Scientist: The target is a LytTr DNA-binding domain-containing protein from Butyrivibrio, or possibly one domain of it: MSFPLVEGDADLRYEDIVFIDTCGRKCVFHTVDGRVFQIYRKLDVLQKEFEKHGFIRCHRYYMINRHFAVSLKNYVITLSDGSTFSVSRARYGDVKEKLL

The starting nanobody, numbered sequentially along its chain, is: QVQLQESGGGLVQAGGSLRLSCAASGRTSNIVRMGWFRKAPGKEREFVAAIFLIDGGIYYADSVKGRFAFSRDNAKNTVYLQMNSLKPEDTAVYYCVAVVKNPRIPDYRGMKDYWGQGTQVTVSS

Colleague: All structures and effects on binding here are computed predictions, not measurements.

Scientist: Any binding penalty from R33->G in the first trial?

Colleague: Yes, a large predicted penalty. The binder's R33, in CDR1, hydrogen-bonds to the backbone of target R66, A69 and L99 and lies against L100. Glycine has no side chain for either job, and no reliable binding arrangement emerges. The starting design remains the template.

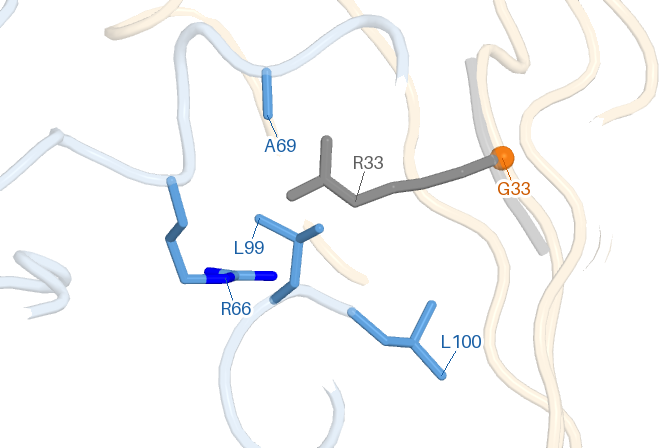
R33->G overlaid on the template's pose near target R66, A69, L99 and L100, with the old side chain gray, the new residue orange and the target blue. These views use one predicted model apiece and draw its polar contacts as dashes; some don't hold up in repeat predictions, and the text doesn't count them.

Scientist: Say what G35->D + Y59->K does to the interaction.

Colleague: It loosens the modelled interaction greatly. G35 in CDR1 grazes target L100, while Y59 in CDR2 rests on target L72 and K96 and hydrogen-bonds to L100's backbone. Aspartate may crowd the leucine, and lysine may repel K96, but the variant's placement is uncertain and neither mutation is isolated.

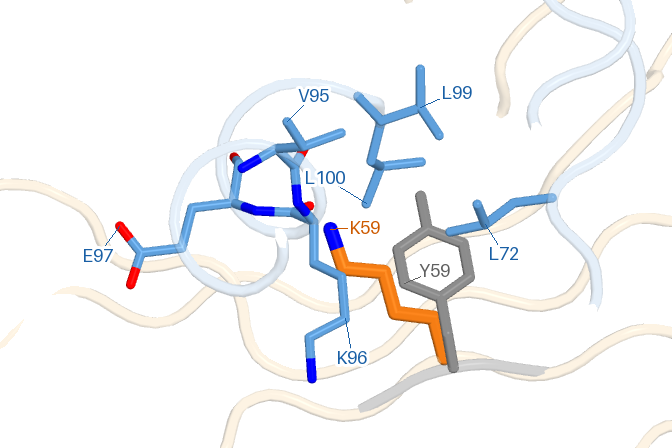
Y59->K overlaid on the template's pose near target L72, K96, L99 and L100.

Scientist: Weaker or stronger: the binder with V32->D + D113->T?

Colleague: Much weaker, by prediction, with no convincing fit. The binder's V32 in CDR1 only brushes target A69, whereas D113 in CDR3 forms a salt bridge with target R66. Threonine gives up that charge pairing, though the new aspartate could also be responsible.

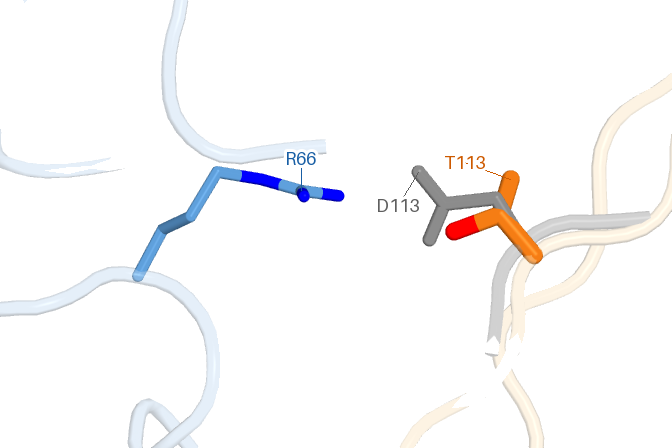
D113->T overlaid on the template's pose beside target R66.

Scientist: Briefly: R33->V and binding?

Colleague: It's predicted to impair it severely, leaving the complex unsettled. Valine offers a hydrophobic surface for target L100 but cannot reproduce arginine's hydrogen bonds. Together with the glycine result, that suggests the long reach and polar tip matter.

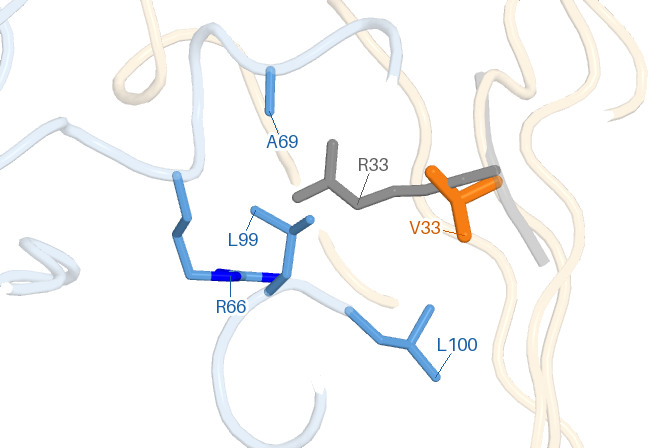
R33->V overlaid on the template's pose near target R66, A69, L99 and L100.

Scientist: Does D107->N + M111->T carry a penalty?

Colleague: None; it's a predicted bonus, and this becomes the template. Both sit in CDR3. M111 lies against target H67, and threonine keeps that contact while adding a hydrogen bond, which suits histidine's polar ring. D107 has no steady partner, and asparagine just grazes target V32. The new bond is a plausible cause, but the two mutations share the credit.

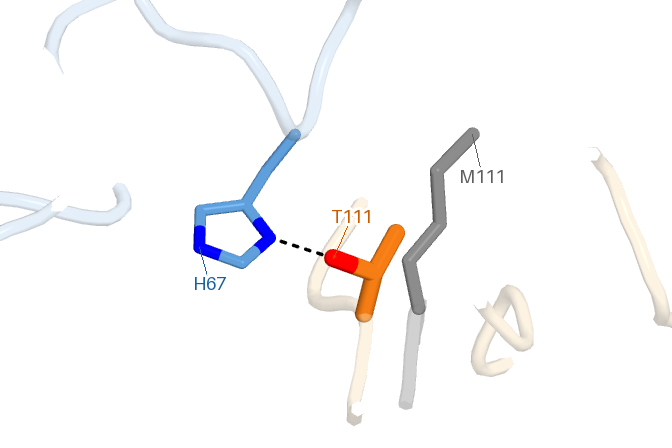
M111->T beside target H67.

Scientist: Say what F52->Y does to the interaction.

Colleague: It loosens it sharply in the prediction, and no dependable pose remains. F52 in CDR2 nestles among target A69, V70, S71, L72 and L99. Tyrosine adds only a hydroxyl, so this largely hydrophobic patch probably lacks either room or a partner for it.

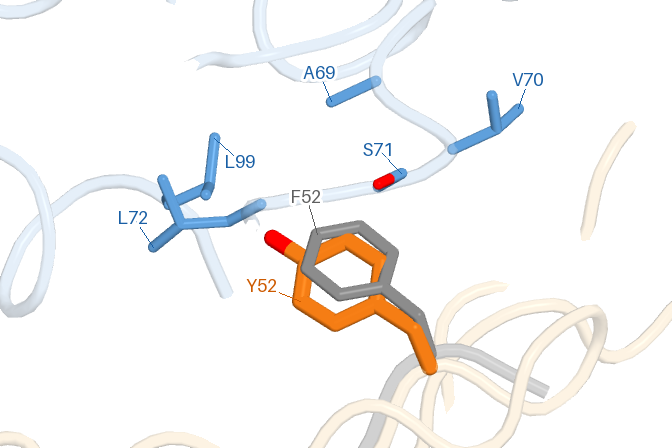
F52->Y overlaid on the template's pose among target A69, V70, S71, L72 and L99.

Scientist: Weaker or stronger with R33->M + G35->L?

Colleague: Far weaker, as computed, with no clear docking position. Methionine has much of arginine's length but cannot donate its hydrogen bonds to the target backbone. Leucine also adds bulk near target L100, so either mutation could be at fault.

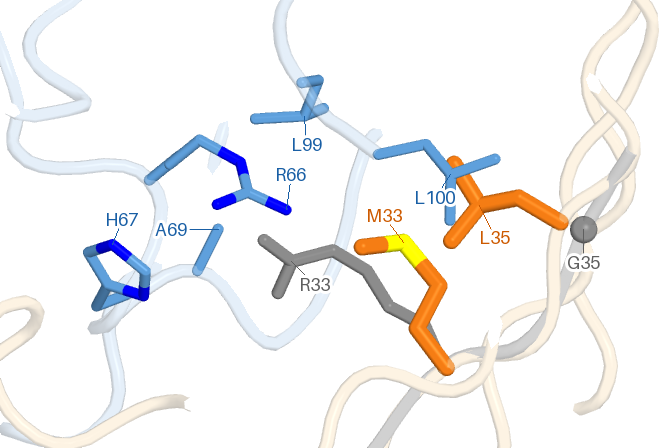
R33->M + G35->L overlaid on the template's pose near target R66, H67, A69, L99 and L100.

Scientist: Briefly: N102->D and binding?

Colleague: No predicted effect to speak of, so the template stays. Neither side chain at this CDR3 position touches the target consistently, which probably leaves the new charge nothing to act on.

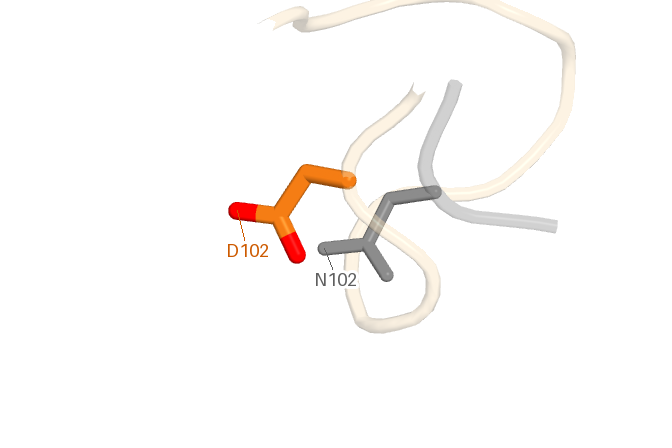
N102->D, with no target residue close enough to draw.

Scientist: Any penalty from D55->N?

Colleague: Yes, a heavy one in the prediction, and the pose becomes doubtful. D55 in CDR2 only skims target V70, S71 and K73 in this template, so its contacts explain little. It does form a salt bridge with K73 in the starting design, hinting that its negative charge helps here.

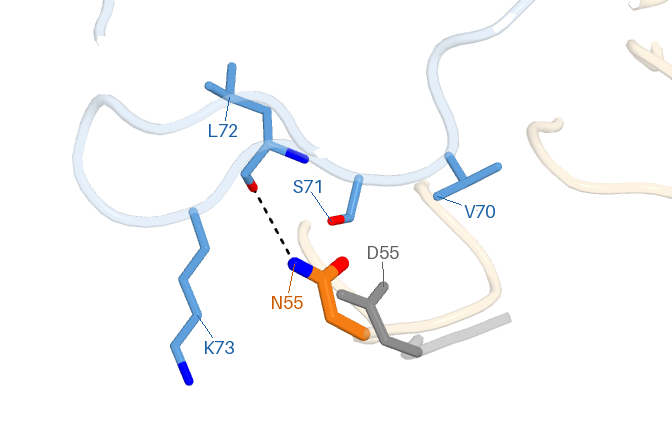
D55->N near target V70, S71, L72 and K73.

Scientist: Say what D113->L does to the interaction.

Colleague: It loosens the computed interaction drastically, with no trustworthy arrangement left. Leucine cannot form aspartate's salt bridge and would put a hydrophobic group beside the charge of target R66. Either could contribute.

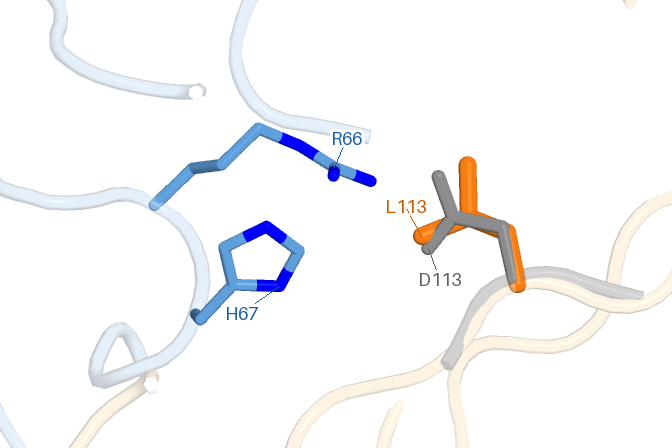
D113->L overlaid on the template's pose near target R66 and H67.

Scientist: Weaker or stronger with F52->N?

Colleague: Much weaker is the expectation, and the binder finds no definite seat. Small, polar asparagine cannot cover the patch around target V70, L72 and L99. Since tyrosine also fares badly, the site seems to demand both the shape and the nonpolar character of phenylalanine.

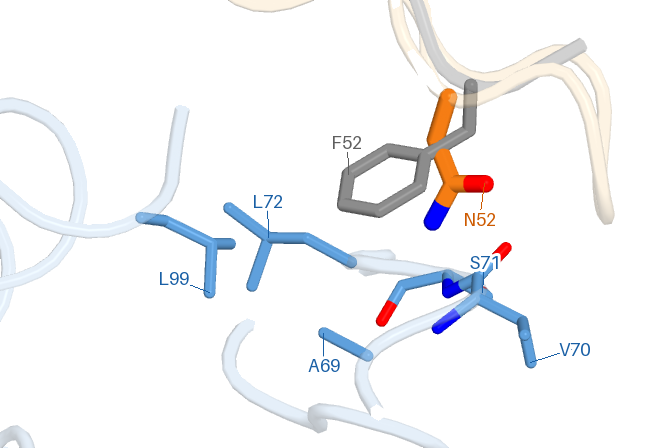
F52->N overlaid on the template's pose among target A69, V70, S71, L72 and L99.

Scientist: Briefly: K101->H and binding?

Colleague: Essentially no predicted effect. Neither lysine nor histidine at this CDR3 position holds a steady target contact. The binder's V32 picks up packing against target V70, without a clear benefit, and the template is unchanged.

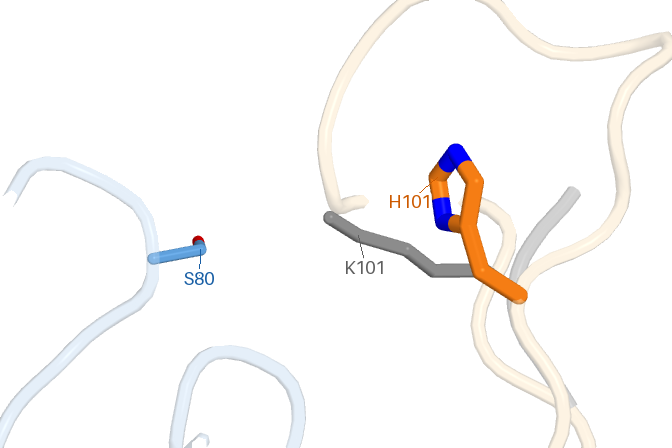
K101->H near target S80.

Scientist: Any penalty from Y59->F + D113->N?

Colleague: None predicted, and no bonus either, so we keep the template. F59 stays against target L72 and K96 but loses tyrosine's contact with L99 and its hydrogen bond to L100. N113 gives up the salt bridge, only brushing target R66 and L100. Elsewhere, the binder's T111 gains a backbone hydrogen bond to target H67, while R33 stops packing against L100. So the salt bridge is not indispensable, at least with polar asparagine in this pairing.

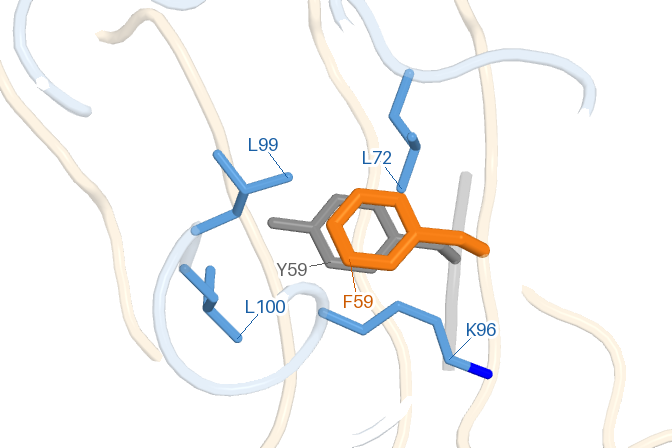
Y59->F near target L72, K96, L99 and L100.

Scientist: Say what R33->V + F52->M does to the interaction.

Colleague: It loosens it greatly, by prediction, with no credible pose. Valine removes the hydrogen bonds to the target backbone, and flexible methionine replaces the flat ring against target V70 and L72. R33->V is already very damaging alone, so this says little about methionine.

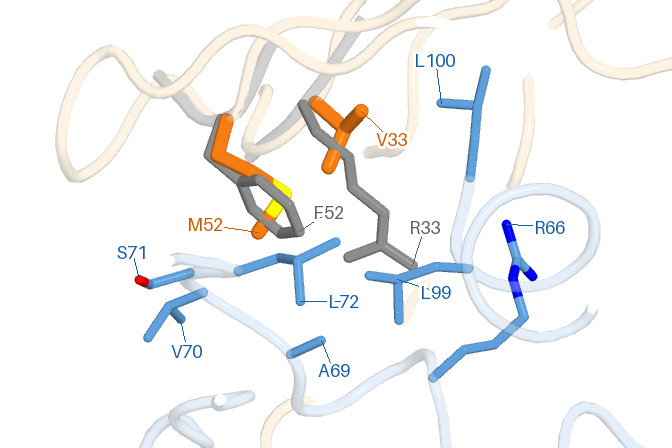
R33->V + F52->M overlaid on the template's pose near target R66, A69, V70, L72, L99 and L100.

Scientist: Weaker or stronger with Y59->F alone?

Colleague: Stronger, as predicted, and it becomes the template. The ring keeps its packing against target L72, K96 and L99 and sheds the hydrogen bond to L100. Perhaps that bond does not repay the cost of taking the hydroxyl out of water. The comparison also suggests that D113->N cancels this gain in the earlier pair.

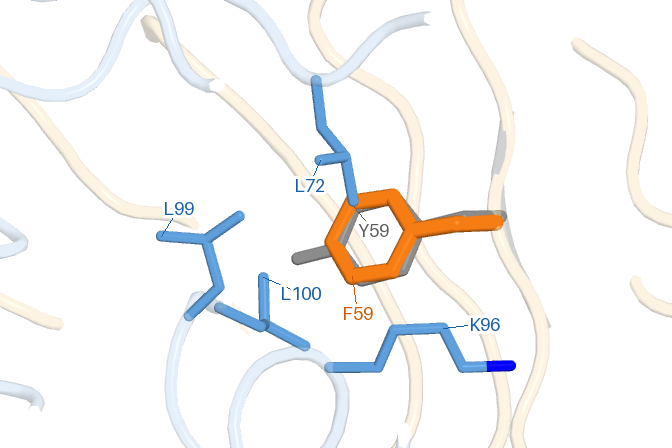
Y59->F against target L72, K96, L99 and L100.

Scientist: Briefly: A50->F + D55->M and binding?

Colleague: They impair predicted binding badly. A50 in CDR2 touches target L100, and phenylalanine reaches L99 too. D55 hydrogen-bonds to target S71 in this template, while methionine finds no steady partner. The binder's R109 and T111 gain hydrogen bonds involving backbone atoms, but R33 loses its packing on target L100, and F52 loses A69 and L99. The larger ring may displace its neighbors, though losing D55 is costly by itself in an earlier template.

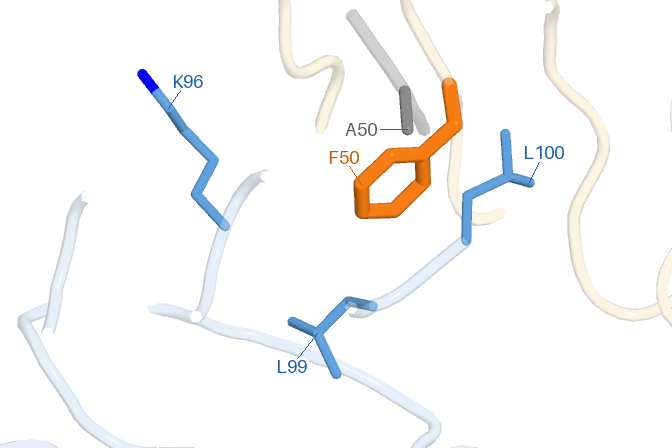
A50->F near target K96, L99 and L100.

Scientist: Which design comes out best overall?

Colleague: The one carrying Y59->F + D107->N + M111->T, with a confidently modelled interface and far better predicted binding than the start. Its sequence is: QVQLQESGGGLVQAGGSLRLSCAASGRTSNIVRMGWFRKAPGKEREFVAAIFLIDGGIFYADSVKGRFAFSRDNAKNTVYLQMNSLKPEDTAVYYCVAVVKNPRIPNYRGTKDYWGQGTQVTVSS

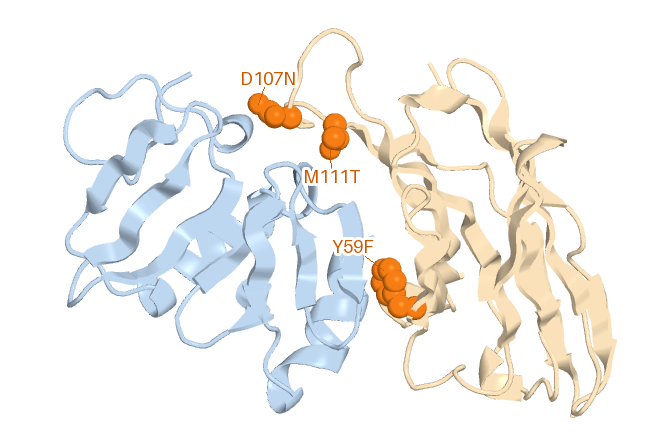
The final complex, with the target pale blue, the binder pale orange and side chains that differ from the start as orange spheres.

Scientist: What does this target want from a binder?

Colleague: The predictions favor arginine at binder position 33, bonding to the backbone of target R66, A69 and L99, and phenylalanine at 52 and 59, covering the surface around target L72 and L99. The binder's F37, F47, A50 and V99 surround the target's last residue, L100.

Polar contacts complete the site. The predictions favor aspartate at 55 near target S71 and K73, and at 113 opposite R66. They also favor T111 bonding to target H67 together with N107, whose backbone bonds to target S80 in the final design. Salt bridges from binder D62 to target K96 and binder R109 to target D16 are present but untested, while binder positions 101 and 102 tolerate the mutations tried.

The predictions argue against replacing R33, putting polar groups at 52, removing the charge at 55 or placing leucine at 113. Extra bulk at 35 or 50 is also suspect, though it appears only alongside other mutations.